The target is the pyocin activator protein PrtN, or possibly one domain of it, and the starting design is a 74-residue minibinder.

Target: MKIDTATALLIKYQTPTPLLTEVAQQYFPHIAERELKGRAARQDLPFPVFKIDKSKKAPYYVHLSALAAWIDKQQKAAENDFSAFS

Starting design: NPGLTPAERAEIEAFIRELKEIIAMTERLLARAKRRYAESGDRGLKRTLAEHIAFYQGFLRSLRAQLADAQAML

The predicted pose of the binder on its target:
């Protein structure tokens, strides 16, 4: 039996809304924090991000459900690519 | 369940232990979110915590259903 992606993410992050900076350490280590904040402000990441407080200095967060959906979509696309080249 | 091999039974029992651990963790997170909700005077934080509480409650329903299904396999 298989633990789904959202469950694994909750075990890892211990919150339904992890900080974007923590998520990016895992998935976008090549993007500097300044550029990451710029992408977040433009909604230019592969999942929606949001602020709890609207102040300019407030951090961005990600809903685990959106992150899980993006991860699952990447896995499905990789499976399709793998099958096409096998 | 007399149709299970020892290996199959062990696998199901391991999954049950894992589910119980995840349920216990989620129950602690829910309790903390409820305490923080009660303590907060900030409308934005309360809204986020209410979303967390709803998320944990739905997640617990799913986990408890999976636990019951796994227990029924034994």
């Amino acid at each position: 039996m298989k633990i789904d992606t959202a469950t694994a993410l909750l075990i890892k992050y211990q919150t339904p809304t992890p900080l974007l900076t923590e998520v990016a350490q895992q998935y976008f280590p090549h993007i500097a924090e300044r550029e990451l904040k710029g992408r977040a402000a433009r909604q230019d990441l592969p999942f929606p991000v949001f602020k709890i407080d609207k102040s300019k200095k407030a951090p961005y967060y990600v809903h685990l459900s959106a992150l899980a959906a993006w991860i699952d979509k990447q896995q499905k696309a990789a499976e399709n690519d793998f099958s096409a080249f096998s | 369940n007399p149709g299970l091999t020892p290996a199959e039974r062990a696998e199901i029992e391991a999954f049950i232990r894992e589910l119980k651990e995840i349920i216990a963790m989620t129950e602690r997170l829910l309790a903390r979110a409820k305490r923080r909700y009660a303590e907060s005077g900030d409308r934005g934080l309360k809204r986020t915590l209410a979303e967390h509480i709803a998320f944990y409650q739905g997640f617990l329903r799913s986990l408890r259903a999976q636990l019951a299904d796994a227990q029924a396999m034994l």

The binder meets the target with two helices. On the first, F15, E18, I22, M25 and L29 lie along the target's N-terminal stretch, from M1 to Q14. On the second, F55, Y56 and F59 cover a patch formed by the target's T7, L10 and P16, while H52 hydrogen bonds to its T17 and T48 rests against its I52. All structures and binding outcomes here are computed, and none has been tested by experiment.

## Variant L29K

In the starting design, the binder's L29 sits on the first helix against the target's L10 and Q14. With lysine there, predicted binding is far weaker. The variant has no reliable placement on the target, probably because a charged, flexible chain is a poor partner for the nonpolar L10.

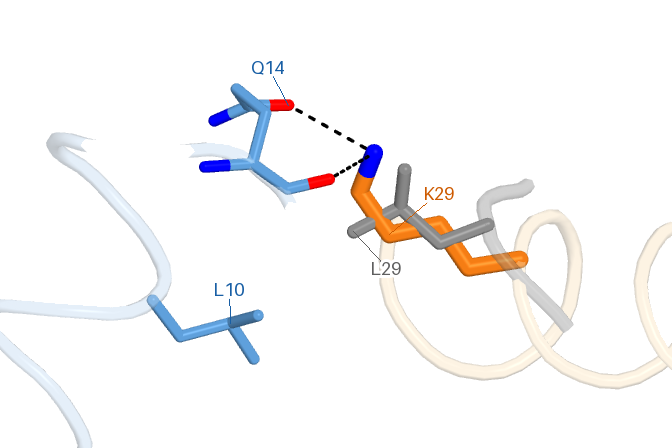
L29K beside the target's L10 and Q14, with the old side chain in gray, the new one in orange and target residues in blue. In every panel, a dashed line is a polar contact in that particular model; only those that persist from model to model count as bonds in the text.

## Variant E27K

E27, also on the binder's first helix, has no lasting contact with the target. Reversing its charge ranks higher, and E27K becomes the current lead. The lysine makes no steady contact either, though the binder's I12 now reaches the target's M1. The effect may be indirect, through overall charge or the seating of the helix, but the contacts do not establish a cause.

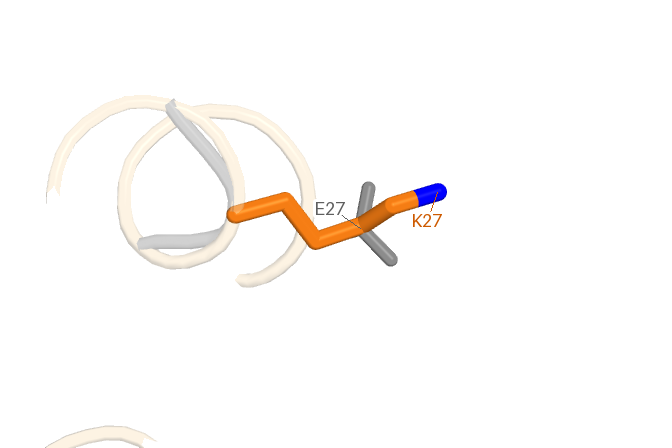
E27K, with no target residue near enough to be drawn.

## Variant E18S

The binder's E18 leans on the target's I3. Shortening it to serine leaves the ranking about level, and the lead is unchanged. Serine loses touch with I3, which suggests that this contact contributes little.

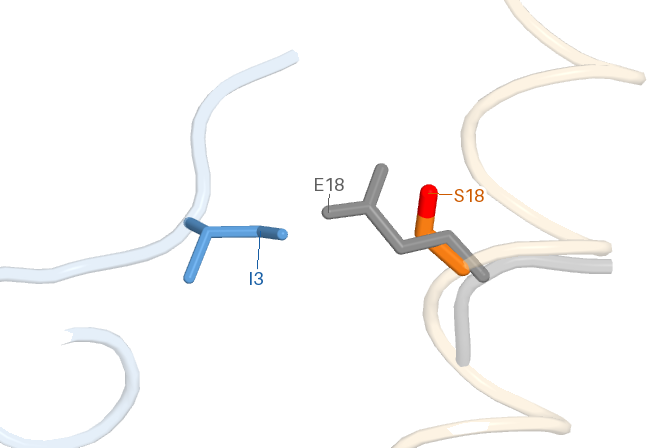
E18S and the target's I3.

## Variant F15L

F15, on the binder's first helix, lies against the target's M1. The leucine variant ranks lower than the current lead. Leucine still touches M1, but the binder's I12 no longer does. A broad aromatic ring may hold the flexible methionine in place better than a smaller side chain can.

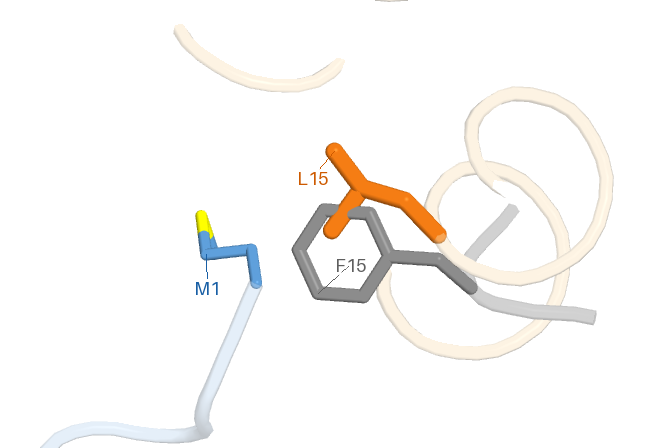
F15L and the target's M1.

## Variant L29M

This swap replaces the binder's L29, the neighbor of the target's L10 and Q14, with another nonpolar residue. Predicted binding is much weaker. Methionine touches the same residues, so the contacts alone do not explain the drop. Leucine's compact, branched shape may matter as much as its hydrophobicity.

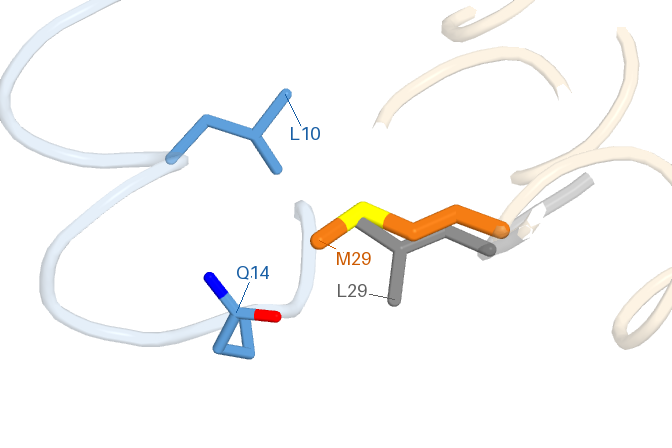
L29M with the target's L10 and Q14.

## Variant E51K

E51, on the binder's second helix, only grazes the target's H63. A lysine here ranks far below the current lead. It finds no steady partner, and the binder's E18 and I22 both lose the target's I3. Changes so far from the swap hint that the whole binder shifts, although why the charge reversal should cause this is unclear.

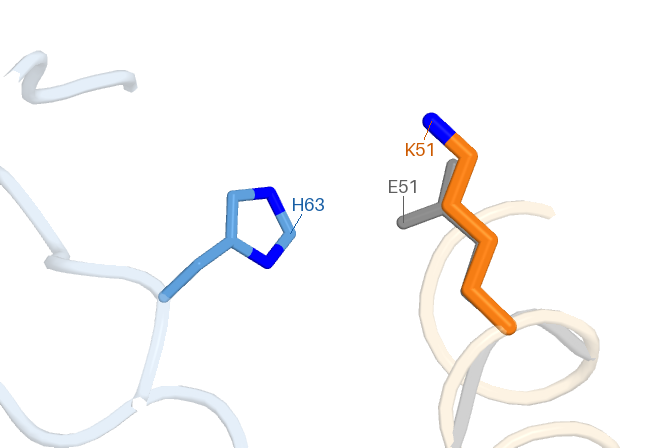
E51K near the target's H63.

## Variant L29Y

Tyrosine takes the place of the binder's L29, against the target's L10 and Q14. The variant ranks far lower and yields no dependable bound arrangement. The ring is probably too bulky for the space that leucine fills.

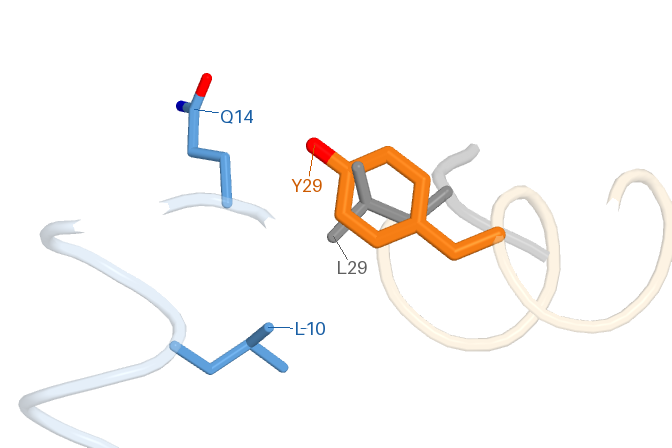
L29Y alongside the target's L10 and Q14.

## Variant F59W

The binder's F59, on the second helix, rests on T7 and L10 of the target. Enlarging it to tryptophan makes predicted binding far weaker. The complex no longer settles into a trustworthy pose, plausibly because the wide, rigid double ring cannot fit against the target's helix.

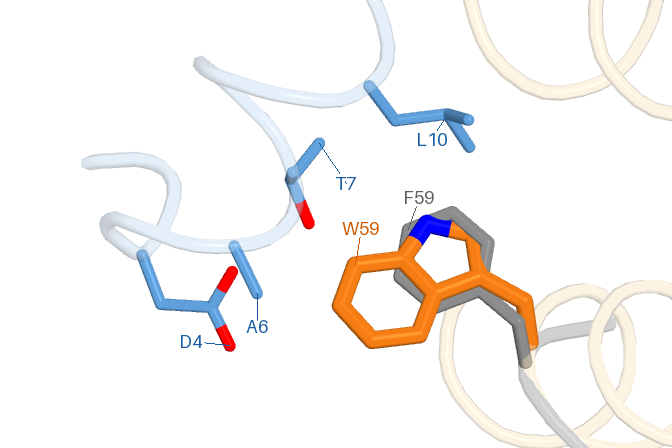
F59W with the target's D4, A6, T7 and L10.

## Variant E18D

Aspartate keeps the charge of the binder's E18, which touches the target's I3, on a shorter chain. The ranking hardly moves, and the lead stays. Contact with I3 disappears from this position, while the binder's A70 picks up the target's M1. As with serine, reaching I3 from here seems optional.

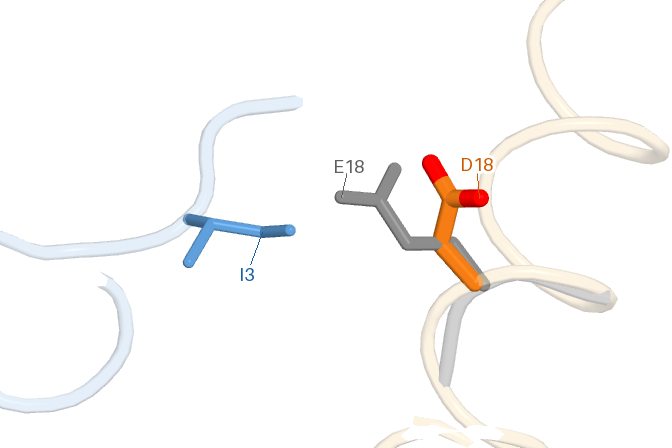
E18D and the target's I3.

## Variant L29F

The binder's L29, in contact with the target's L10 and Q14, is swapped for phenylalanine. Predicted binding is far weaker than for the current lead, and no convincing docked position emerges. Since phenylalanine lacks tyrosine's hydroxyl and fares just as poorly, the ring itself is the likely obstacle.

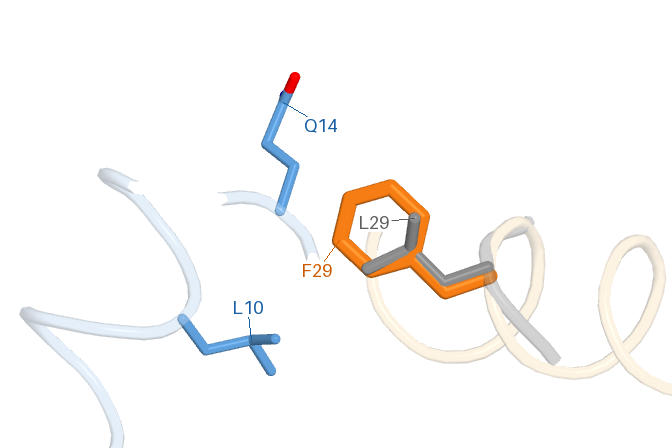
L29F beside the target's L10 and Q14.

## Variant F15V

Valine replaces the binder's F15 against the target's M1. This variant ranks lower. Valine keeps the M1 contact and the binder's L19 joins it, but I12 loses M1 and I22 loses the target's I3. As with leucine, a smaller side chain appears to let the target's N-terminus settle less favorably.

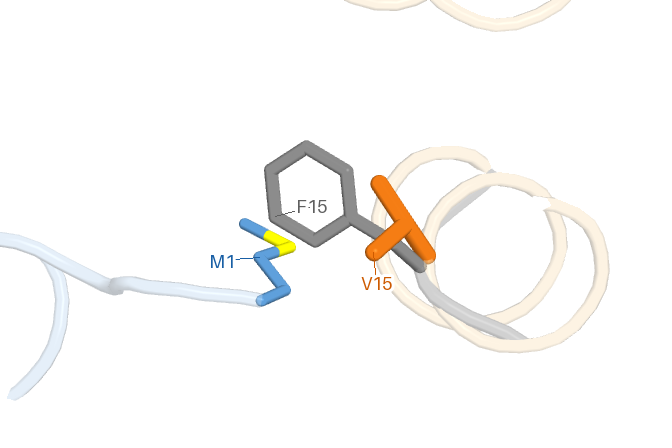
F15V and the target's M1.

## Variant I22V

I22, on the binder's first helix, touches the target's I3, T7 and I11. Trimming it to valine leaves predicted binding much the same, so the swap is not kept. Valine gives up I3 but holds T7 and I11, which appear to be the more important partners.

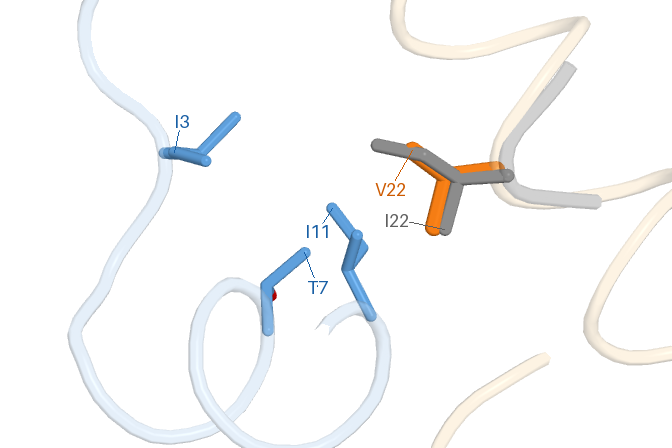
I22V among the target's I3, T7 and I11.

## Variant S62K

The binder's S62, on the second helix, has no stable contact with the target. With lysine, predicted binding is stronger, and E27K+S62K becomes the current lead. K62 forms a salt bridge with the target's D4. Its length and positive charge probably let it use an acidic partner beyond serine's reach, without giving up existing contacts.

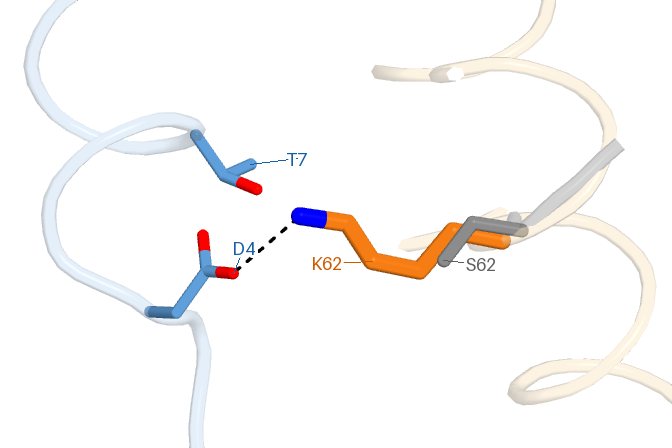
S62K with the target's D4 and T7.

## Variant I12S

In the current lead, the binder's I12 touches the target's M1 from the first helix. Serine in its place ranks lower. The contact is lost, as expected of a small polar residue, which supports the idea that M1 benefits from nonpolar cover.

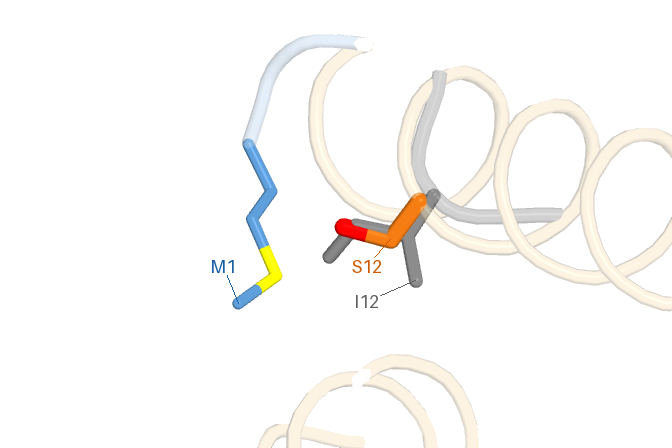
I12S and the target's M1.

## Variant H52S

H52, on the binder's second helix, lies against the target's P16 and T17 and hydrogen bonds to T17. On swapping it for serine, predicted binding becomes far weaker, with no reliable pose. Serine can form hydrogen bonds but is probably too short to make this one, and it has no ring to set against the proline. The variant does not separate these two losses.

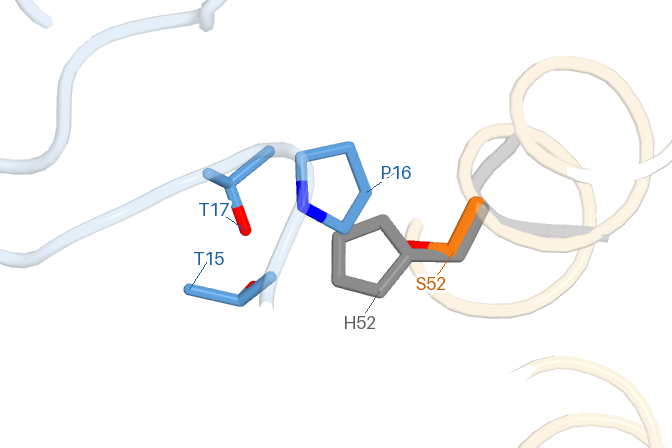
H52S by the target's T15, P16 and T17.

## Variant F59R

In the current lead, the binder's F59 touches the target's A6, T7 and L10. The arginine variant ranks higher, making E27K+S62K+F59R the current lead. R59 forms a salt bridge with the target's D4 and a hydrogen bond to its T7, while the binder's F55 now reaches the target's L10. Arginine is large but, unlike tryptophan, slender and flexible. It probably gains by serving the polar groups here while F55 takes over some nonpolar packing.

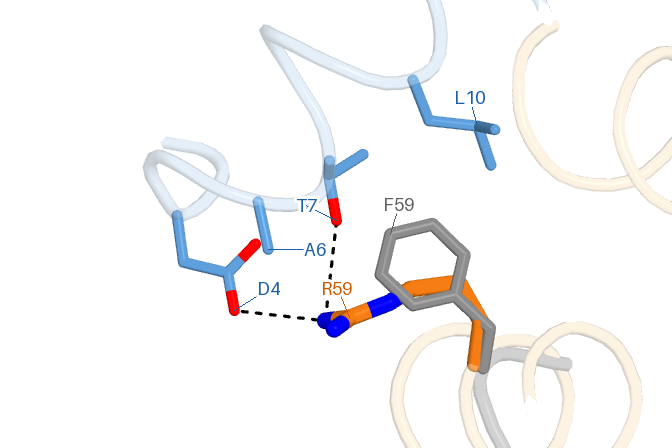
F59R with the target's D4, A6, T7 and L10.

## Variant T26I

T26, on the binder's first helix, just brushes the target's L10. Isoleucine ranks about the same and is not carried forward. It does sit more fully against L10, but several binder residues already surround that leucine, so further cover may add little.

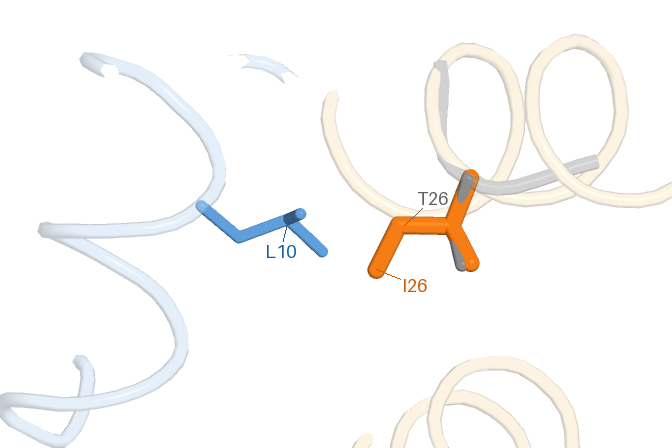
T26I and the target's L10.

## Variant L45F

The binder's L45, on the second helix, makes only glancing contact with the target's I52. Phenylalanine brings no appreciable change in predicted binding, and the lead stands. The ring's contact with I52 is just as marginal, suggesting that this position lies at the rim of the interface. Elsewhere the binder's Q66 gains a hydrogen bond to the backbone of the target's K2, with no evident benefit.

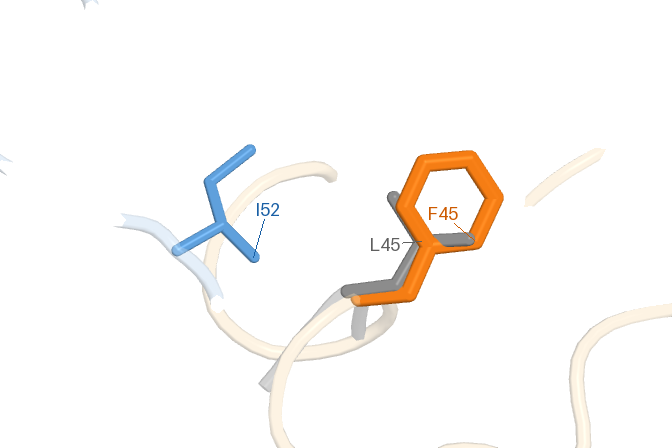
L45F near the target's I52.

## The final design

The best design overall is E27K+S62K+F59R. It ranks far higher than the starting design, and its interface is predicted with confidence.

Final design: NPGLTPAERAEIEAFIRELKEIIAMTKRLLARAKRRYAESGDRGLKRTLAEHIAFYQGRLRKLRAQLADAQAML

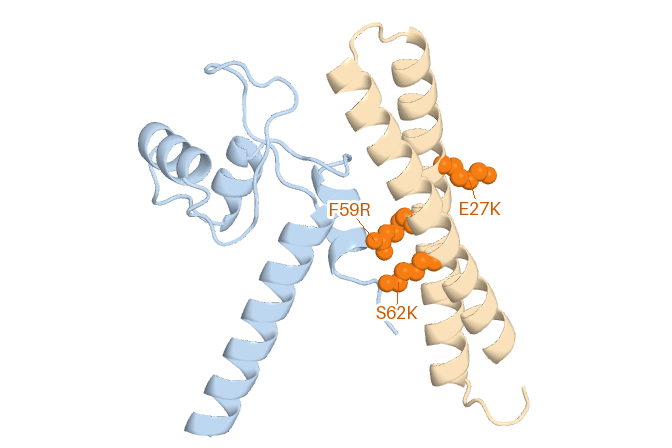
The whole final complex, with the target in pale blue, the binder in pale orange and the side chains that differ from the start as orange spheres.

The predictions favor a closely fitted nonpolar surface around the target's L10, I11 and P16, supplied by the binder's I22, M25, L29, F55 and Y56. Position 29 is especially strict: leucine far outranks lysine, methionine and both aromatic residues tried. Position 22 accepts isoleucine or valine, while M25, F55 and Y56 are untested by swaps. At the target's M1, the preference is for sizable nonpolar side chains, isoleucine at binder position 12 and phenylalanine at 15.

Polar partners flank this core. The predictions favor histidine at binder position 52 for the target's P16 and T17, and long, positively charged side chains at 59 and 62 for its D4, with R59 also bonding to its T7. Positive charge is not welcome everywhere: lysine helps at binder position 27, for unclear reasons, but is heavily penalized at 51.

The swaps to avoid are those that replace L29, put tryptophan at 59, reverse the charge of E51, or shrink I12, F15 or H52. Shortening E18 costs little, and extra nonpolar bulk at 26 or 45 brings no predicted gain.